# Fitting an antibody Fv to a peptidyl-prolyl cis-trans isomerase

This site on a peptidyl-prolyl cis-trans isomerase posed a familiar chemical problem: aromatic and aliphatic side chains lay among charged loops. A binder had to cover the greasy surface while compensating any polar groups it took away from water.

Target sequence: MTAQNGSTVKVHYTGTLKEDGSQFDSSEGREPLEFKLGEGMVIAGFEKAVIGKSAGDTVTVEIPPEEGYGSPSEELVFQVRREQLPPTVELEEGIMLEIRTEDGQPAYVRVTEFDEELVTLDGNHPLSGQTLVFDIEIVEVA

Starting Fv: VH: QVQLQESGPGLVKPSQTLSLTCSFSGFSSSSSTPAVGWIRQPSGKGLEWLAHIYSYPARVYNPSLKSRLTISKDTSKNQVSLKITSVTAADTAVYFCAHLLVLVQVFDYWGQGTLVTVSS VL: DIQMTQSTSSLSASVGDRVTITCRASQSISKYLNWYQQKPGKAVKLLIYYASTLQSGVPSRFSGSGSGTDYTLTISSLQQEDFATYFCQQNYSYPWTFGQGTKLEIK

This is the structural model for those sequences.
Amino acid sequence: MTAQNGSTVKVHYTGTLKEDGSQFDSSEGREPLEFKLGEGMVIAGFEKAVIGKSAGDTVTVEIPPEEGYGSPSEELVFQVRREQLPPTVELEEGIMLEIRTEDGQPAYVRVTEFDEELVTLDGNHPLSGQTLVFDIEIVEVA
Amino acid sequence: QVQLQESGPGLVKPSQTLSLTCSFSGFSSSSSTPAVGWIRQPSGKGLEWLAHIYSYPARVYNPSLKSRLTISKDTSKNQVSLKITSVTAADTAVYFCAHLLVLVQVFDYWGQGTLVTVSS
Amino acid sequence: DIQMTQSTSSLSASVGDRVTITCRASQSISKYLNWYQQKPGKAVKLLIYYASTLQSGVPSRFSGSGSGTDYTLTISSLQQEDFATYFCQQNYSYPWTFGQGTKLEIK
């Protein structure tokens, strides 16, 4: 049986960042991950790598950002002056802040860089812009 | 198999810093650190997501705690830590750590929880 | 923030009953909805993710459905070990939020 849109699959996988080889996710040590193809449950590049495979197959795939967690939008990255933030906020790479847009709506952004004068805020997904490498084992196709 | 266990002080006085540790095992034999999150539950109430940290040092915090949170990891000890500064009685809760399965963004395995009471 | 509402805080049922627990999101969450089971003194268990996908090792009597703002967890034939508190949770947008819980008690 070959995986296609509408198939339910079970997989083992390990995901690493191409940039430095660091692992960001793995199914090892647990039961295989189950998902249905064609529903957007997983990133597009992962889904494409599984289509056409059968139980027992293995595949290594490199997933560019546009098929992963997205390309970063420069419109979602901006700088503010440190003095525009409350002085009681201890800045740290990765901290999430709630800000208000001009419409008064809340937005959630991550601090990616800062110094005593400027803070860089990023509204993109934490893994956006990353090229991902997945090693995938197809355990079952139903 | 994947296991997580919380460790904490039990009792903390108001205005102090609460420090929690999540120890985990049963993950891949490679030297990877899994993604781990923290969730809390005040007595008789619902669950509140606090923060999570990825294998590389990207971190996401619940803004409702106004940056009182710090999540960090010690890869040499297979531990993830959470600190909450300036605690009040509102921070009294059972604290859970849980594995984050990043591909589908789900907390698939949880620790048993540790009670922290903030009291004079 | 997306508010998750479980309108029933407590539900009584007998072994063998069909039980339905509901969850409503304050906006559409596109099936990014998970269900968890909590028993006193035990680790929380993931039951269902992405509205309807059963976590490995969860009995087939559990099922999930829904789309948009309205989601349900169904237990087709209640067993004694199913008496617990059930939480829905959205992972559509930060902050990730949980429903208040529905406690399922033995009648």
């Amino acid at each position: 049986m070959t995986a296609q849109n509408g198939s339910t699959v079970k997989v083992h996988y390990t995901g690493t960042l191409k940039e430095d080889g660091s692992q960001f996710d793995s199914s090892e040590g647990r039961e295989p991950l189950e998902f249905k193809l064609g529903e957007g449950m997983v990133i597009a590049g992962f889904e494409k790598a599984v289509i056409g495979k059968s139980a027992g197959d293995t595949v290594t795939v490199e997933i560019p950002p546009e098929e992963g967690y997205g390309s970063p939008s420069e419109e979602l990255v901006f700088q503010v002056r440190r003095e525009q933030l409350p002085p009681t906020v201890e800045l740290e790479e990765g901290i999430m802040l709630e800000i208000r847009t001009e419409d008064g709506q809340p937005a959630y952004v991550r601090v990616t860089e800062f110094d005593e004068e400027l803070v860089t805020l990023d509204g993109n997904h934490p893994l956006s812009g990353q090229t991902l490498v997945f090693d995938i084992e197809i355990v079952e196709v139903a | 198999q994947v296991q997580l266990q919380e460790s904490g002080p039990g009792l903390v006085k108001p205005s102090q810093t609460l420090s929690l540790t999540c120890s985990f095992s049963g993950f891949s034999s490679s030297s990877s650190t899994p993604a781990v999150g923290w969730i809390r539950q005040p007595s008789g109430k619902g669950l509140e997501w606090l923060a999570h940290i990825y294998s590389y040092p990207a971190r996401v915090y619940n803004p409702s705690l106004k940056s009182r949170l710090t999540i960090s990891k010690d890869t040499s000890k297979n531990q993830v830590s959470l600190k909450i500064t300036s605690v009040t009685a509102a921070d009294t809760a059972v604290y859970f750590c849980a594995h984050l399965l990043v591909l589908v963004q789900v907390f698939d395995y949880w620790g048993q929880g540790t009670l922290v009471t903030v009291s004079s | 923030d997306i508010q998750m509402t479980q309108s029933t805080s407590s539900l009584s049922a007998s072994v063998g009953d069909r039980v339905t627990i509901t969850c409503r999101a304050s906006q559409s969450i596109s099936k990014y909805l998970n269900w968890y089971q909590q028993k006193p003194g035990k680790a929380v268990k993931l039951l269902i993710y992405y509205a309807s996908t059963l976590q490995s090792g969860v009995p087939s009597r559990f099922s999930g459905s829904g789309s948009g703002t309205d989601y349900t967890l169904t237990i087709s034939s209640l067993q004694q070990e199913d008496f617990a508190t059930y939480f829905c949770q959205q992972n559509y947008s930060y902050p990730w939020t949980f429903g208040q819980g529905t406690k399922l008690e033995i009648k």

All structures and binding outcomes here were computed by structure prediction, not measured in a laboratory. Binder residues carry a VH or VL label, and numbering runs sequentially along each chain rather than by an antibody scheme. Each mutant was made from, and compared with, the best design so far, called the template. Only replacements predicted to improve on it were carried forward.

## VH L103W

Computationally, the binder carrying VH L103W bound far less well than the template. VH Leu103, in CDR-H3, had nestled among target Tyr13, Val42, Ile43 and Phe46, with its backbone hydrogen-bonded to target Asp25. The mutant could not be placed reliably on the target, possibly because an indole ring was too large for this pocket.

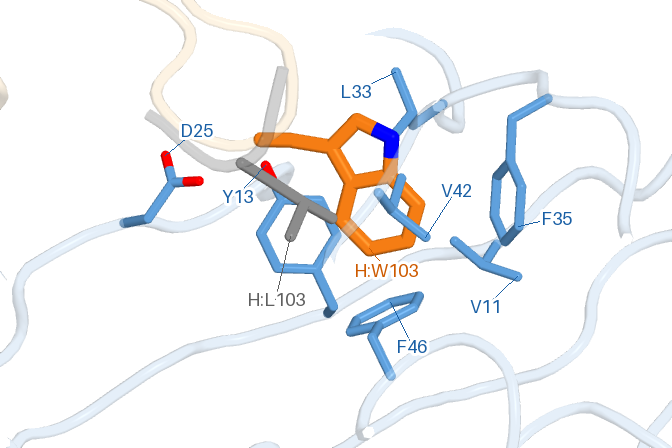
VH L103W laid onto the template's pose near target Tyr13, Val42 and Phe46, with the old side chain gray, the new one orange and target residues blue. In every panel, a dashed line is a polar contact in that particular model; only those that persist from model to model count as bonds in the text.

## VH S28N

Set against the template, the VH S28N mutant was predicted to bind about equally well. In CDR-H1, VH Ser28 had hydrogen-bonded to target Glu28, whereas asparagine only grazed target Gln23 and Glu28. The bond apparently contributed little, as often happens where water competes for polar groups.

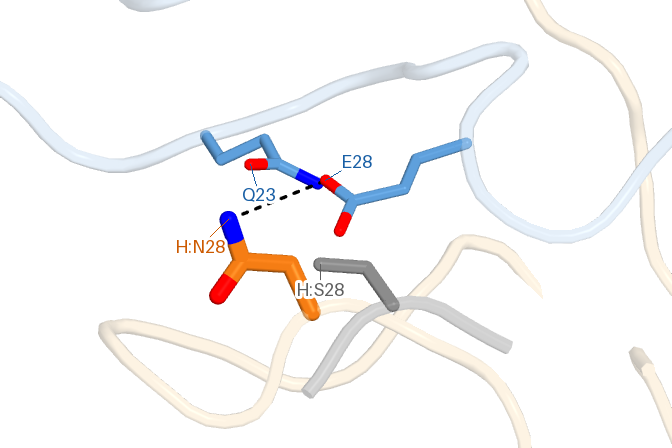
VH S28N beside target Gln23 and Glu28.

## VH L103I

The VH L103I mutant was expected to bind much less strongly. Leucine's fit against the target's hydrophobic cluster gave way to an uncertain binding arrangement. Isoleucine matches leucine in size but branches closer to the backbone. Taken with the tryptophan result, this suggested that the pocket selected for shape as well as greasiness.

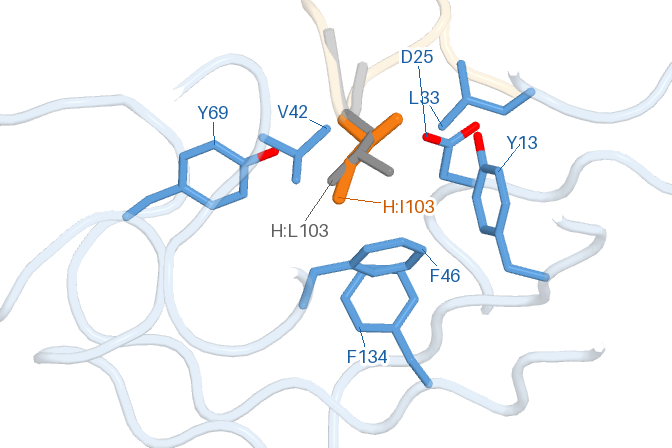
VH L103I with target Tyr13, Asp25, Val42 and Phe46.

## VH Y61F

Predicted affinity after VH Y61F was essentially unchanged. VH Tyr61, in CDR-H2, had rested against target Gly94 and Ile95, while phenylalanine merely brushed target Met96. Neither the hydroxyl nor the ring's exact seating seemed important in this template.

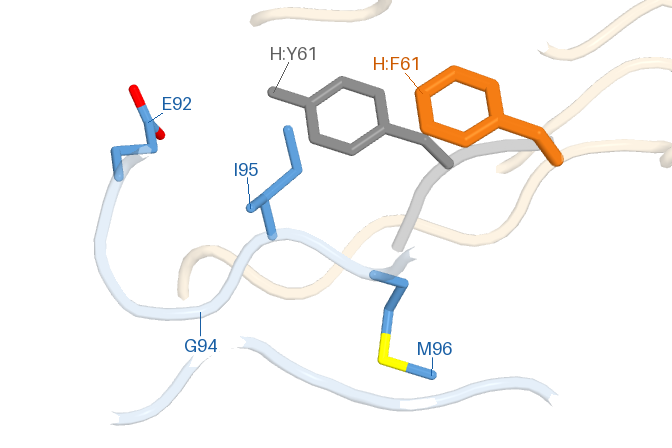
VH Y61F near target Glu92, Gly94, Ile95 and Met96.

## VH D108G

The replacement VH D108G made the binder's modelled hold much tighter, and this mutant became the template. VH Asp108, in CDR-H3, had formed a salt bridge with target Arg30, and glycine made no lasting contact. Elsewhere, VH Tyr56 gained packing against target Pro126, VH Tyr61 a hydrogen bond to target Glu92, and VH Tyr109 one to the backbone of target Glu31, although some other contacts disappeared.

A salt bridge must repay the cost of stripping water from its charges. This one may not have done so, or glycine's flexibility may have let the loop settle better.

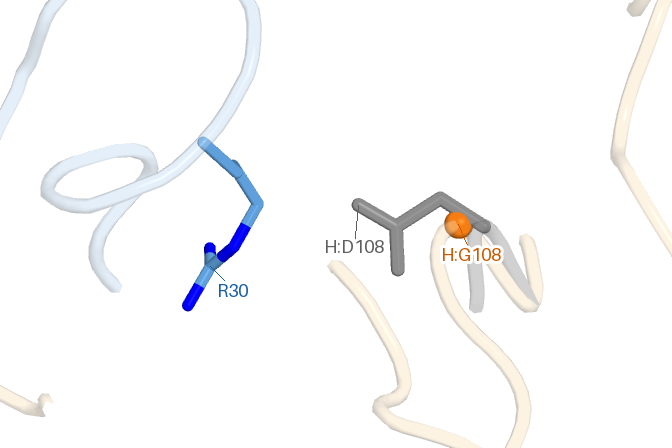
VH D108G beside target Arg30.

## VH S29L

When VH S29L was introduced, the computed complex was much weaker. VH Ser29, in CDR-H1, had scarcely reached target Gln23, and leucine found no stable partner. The hydrogen bond from VH Tyr61 to target Glu92 vanished, but other contacts appeared, leaving so large a loss without a clear explanation.

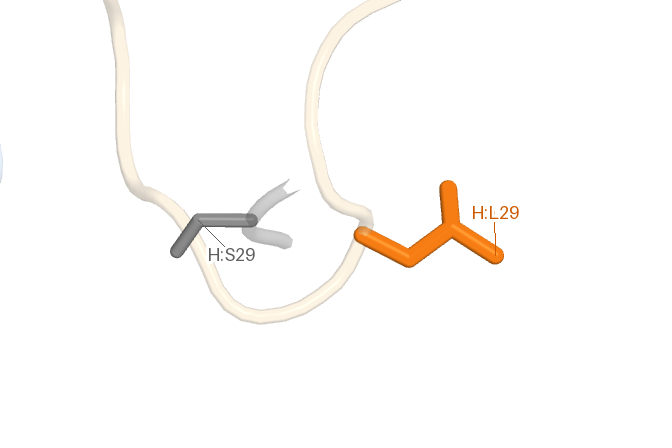
VH S29L, with the template laid onto the mutant's pose and no target residue close enough to draw.

## VL Y50N

In the prediction, the binder carrying VL Y50N compared very unfavorably with the template. Both side chains at this CDR-L2 position touched target Met41, but a small polar amide is probably a poorer partner for methionine than an aromatic face. A hydrogen bond between the VL Tyr94 backbone and target Tyr108 was also lost.

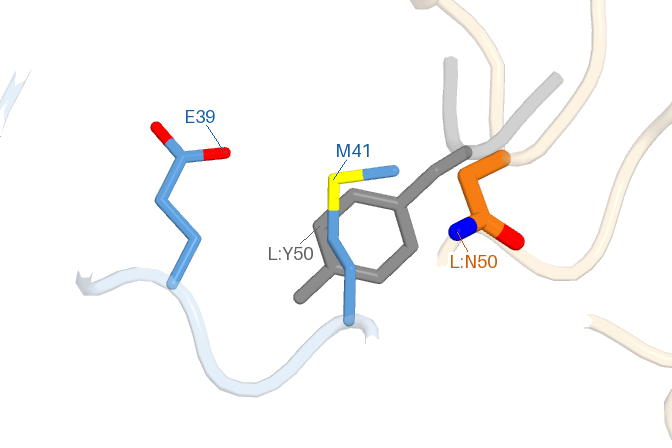
VL Y50N near target Glu39 and Met41.

## VL S56N

Relative to the template, VL S56N gave far weaker predicted binding. VL Ser56, in CDR-L2, had lain against target Glu31 and Pro32, hydrogen-bonding to the proline's backbone. Asparagine kept the glutamate contact but bonded to target Lys10 instead. A flexible lysine may have been a poorer anchor than the backbone.

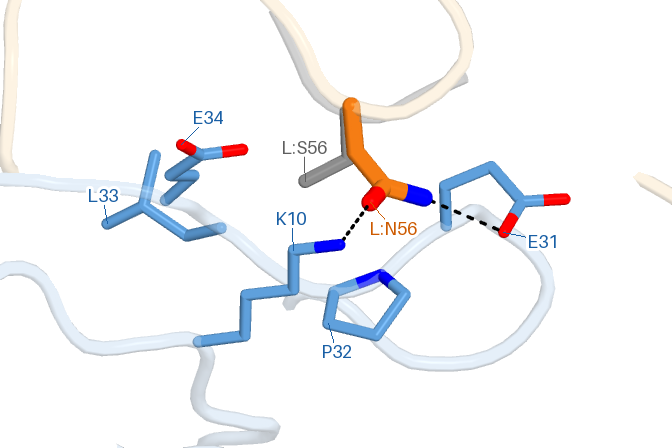
VL S56N with target Lys10, Glu31 and Pro32.

## VH A58Y

The VH A58Y mutant was predicted to bind far less strongly. VH Ala58, in CDR-H2, had sat against target Pro126, and with tyrosine no dependable complex emerged. A space suited to a methyl group plausibly could not take a phenol ring.

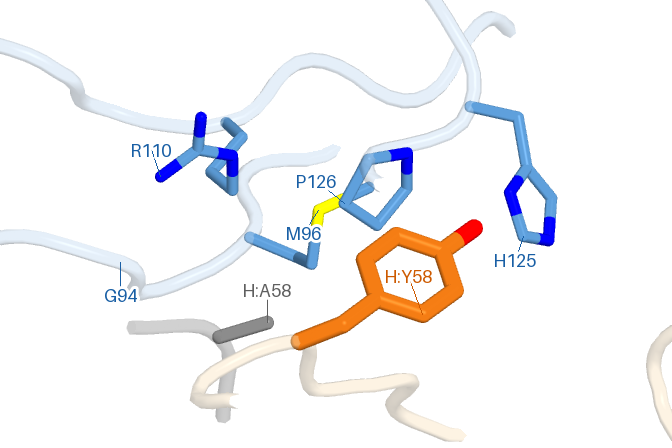
VH A58Y near target Met96, His125 and Pro126.

## VH Y56M

Computed affinity after VH Y56M was sharply reduced. VH Tyr56, also in CDR-H2, had spanned target Phe24, Pro126 and Leu127. Methionine retained the proline and leucine contacts but lost the phenylalanine, and the backbone bond between VH Arg59 and target Met96 disappeared. A flexible chain seemed a poor substitute for a broad ring.

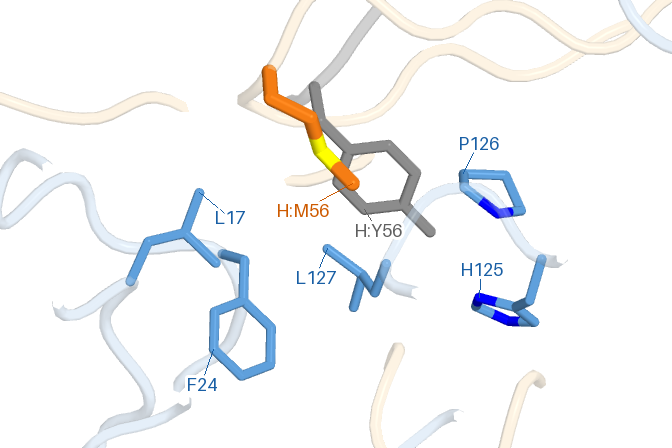
VH Y56M with target Phe24, Pro126 and Leu127.

## VL T53F

The replacement VL T53F greatly loosened the modelled hold on the target. VL Thr53, in CDR-L2, had touched target Met41, and phenylalanine additionally reached target Phe35, Lys36 and Glu39. However, VL Ser56 and VH Ser32 lost their hydrogen bonds to the target backbone. The added bulk may have pushed the binder out of register.

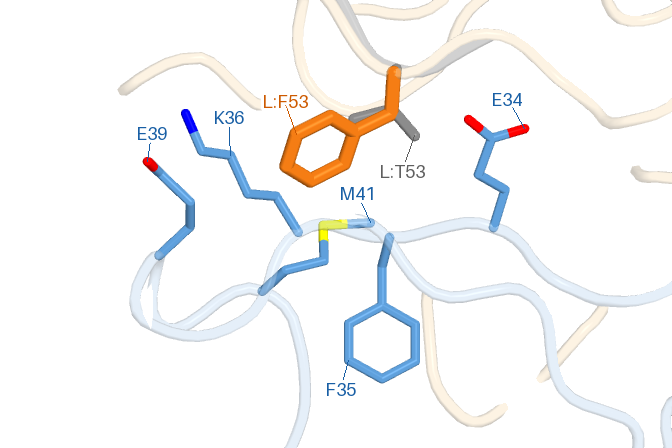
VL T53F near target Phe35, Lys36, Glu39 and Met41.

## VH R59K

With VH R59K introduced, the predicted complex was tighter, and this replacement joined VH D108G in the template. Like arginine, the CDR-H2 lysine formed a salt bridge with target Glu92 and backbone hydrogen bonds with target Gly94 and Met96. Packing against target Ile95 was lost, while framework VH Ser67 gained a bond to the backbone of target Thr88. Lysine perhaps supplied the same charge in a more easily accommodated shape.

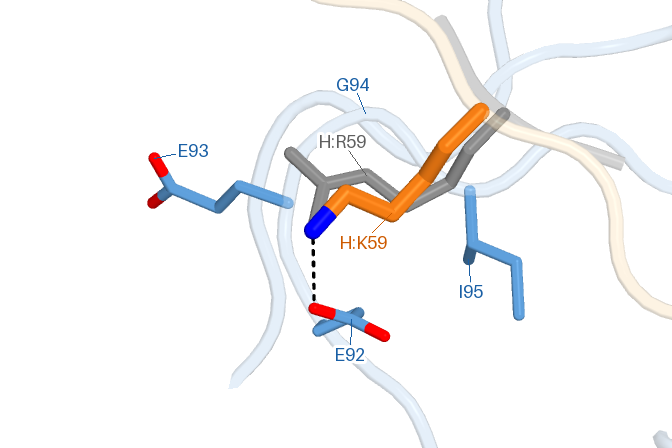
VH R59K beside target Glu92, Gly94 and Ile95.

## VH Y109V

Computationally, the binder carrying VH Y109V bound comparably to the template. Both residues, at the end of CDR-H3, leaned on target Arg30, so this contact apparently did not require an aromatic ring. Tyrosine stayed.

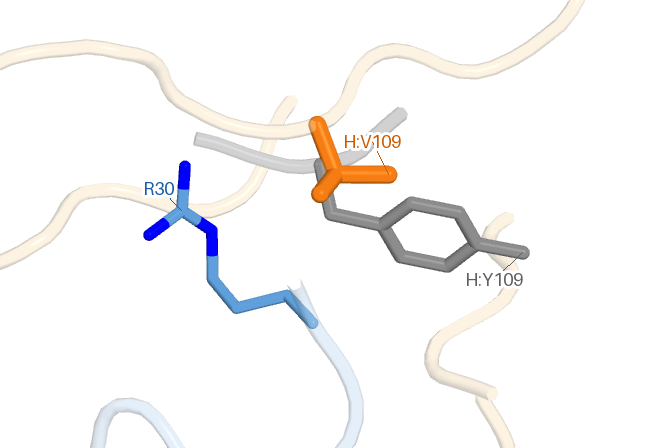
VH Y109V beside target Arg30.

## VH Y56S

Against the template, the VH Y56S mutant was a far weaker binder in the prediction. Serine lost tyrosine's contact with target Phe24 and only skimmed target Leu17, Pro126 and Leu127. VH Lys59 also lost its salt bridge. As with methionine, neighboring VH Tyr54 and Ser55 picked up contacts, seemingly without making up for the missing ring.

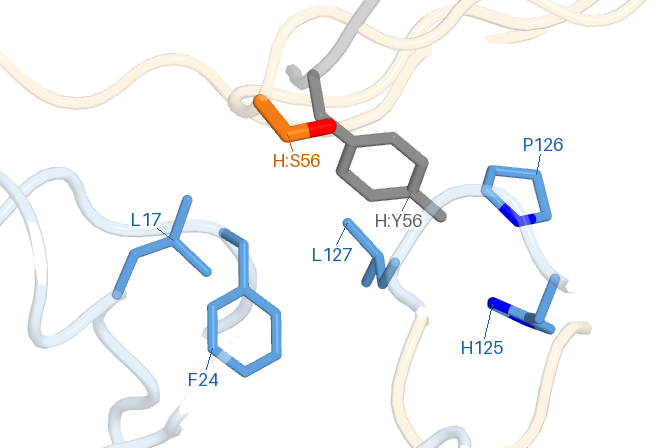
VH Y56S with target Leu17, Phe24, Pro126 and Leu127.

## VH L101G

The VH L101G mutant was expected to bind less strongly. VH Leu101, in CDR-H3, had lightly touched target Tyr13, Asp25, Ser26 and Leu33, and glycine kept only a faint contact with the aspartate. Although nearby residues gained packing, removing this side chain may have left the loop too mobile.

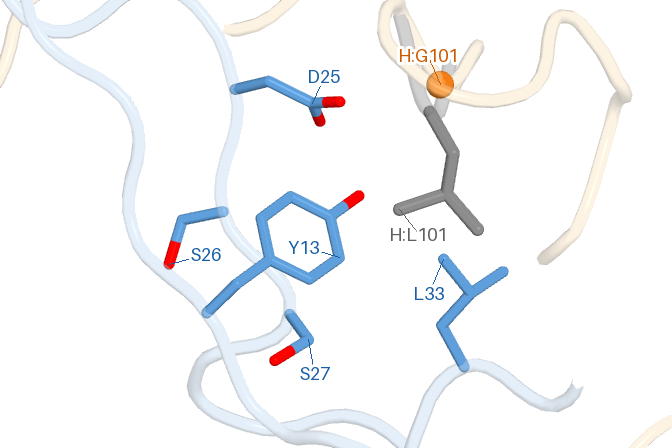
VH L101G near target Tyr13, Asp25, Ser26 and Leu33.

## VH L101Y

Modelled affinity after VH L101Y was about the same, so leucine stayed. Tyrosine exchanged leucine's glancing contacts for packing against target Ser27 and Leu33. Alongside the glycine result, this suggested that having a substantial side chain here mattered more than its exact shape.

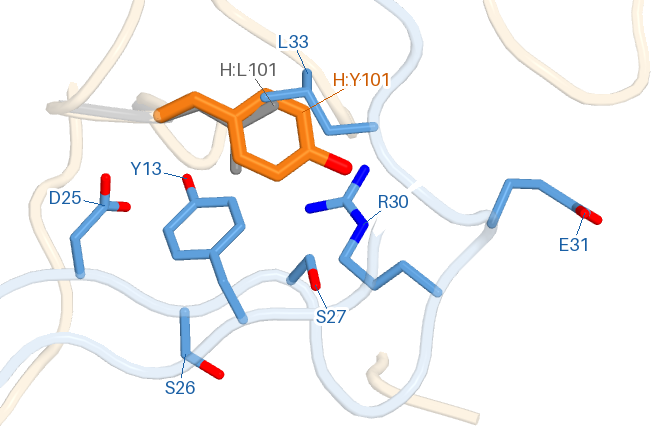
VH L101Y near target Asp25, Ser27 and Leu33.

## The final design: VH R59K/D108G

The best design in the series carried VH R59K/D108G and was predicted to bind far better than the starting Fv.

Final Fv: VH: QVQLQESGPGLVKPSQTLSLTCSFSGFSSSSSTPAVGWIRQPSGKGLEWLAHIYSYPAKVYNPSLKSRLTISKDTSKNQVSLKITSVTAADTAVYFCAHLLVLVQVFGYWGQGTLVTVSS VL: DIQMTQSTSSLSASVGDRVTITCRASQSISKYLNWYQQKPGKAVKLLIYYASTLQSGVPSRFSGSGSGTDYTLTISSLQQEDFATYFCQQNYSYPWTFGQGTKLEIK

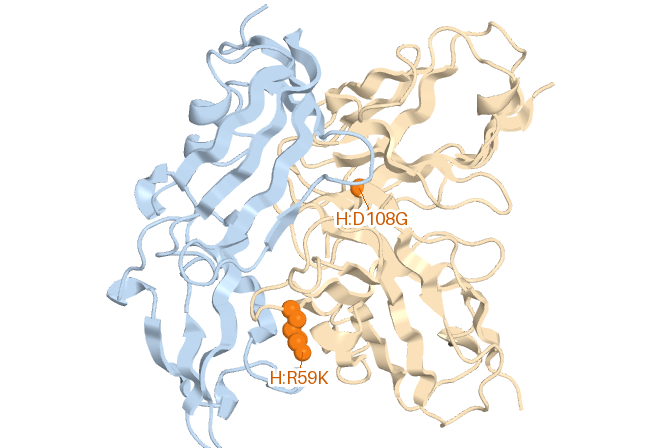
The final complex, with the target pale blue, the binder pale orange and the VH R59K/D108G replacements as orange spheres.

## What this target wanted from a binder

The predictions favored well-fitted hydrophobic contacts: leucine at VH 103 among target Tyr13, Val42, Ile43 and Phe46, tyrosine at VH 56 across target Phe24, Pro126 and Leu127, and tyrosine at VL 50 against target Met41. Around these, they preferred the small VH Ser29, VH Ala58, VL Thr53 and VL Ser56 to the larger residues tried.

The preferred charge depended on position. Lysine at VH 59, facing target Glu92, was favored over arginine, whereas glycine at VH 108 was favored over an aspartate paired with target Arg30. VH positions 28, 61 and 109 tolerated the replacements tested, and VH 101 accepted leucine or tyrosine.

The predictions argued against reshaping VH Leu103, removing the rings of VH Tyr56 or VL Tyr50, trimming VH Leu101 to glycine, and enlarging the small residues, even where the larger side chain touched more of the target.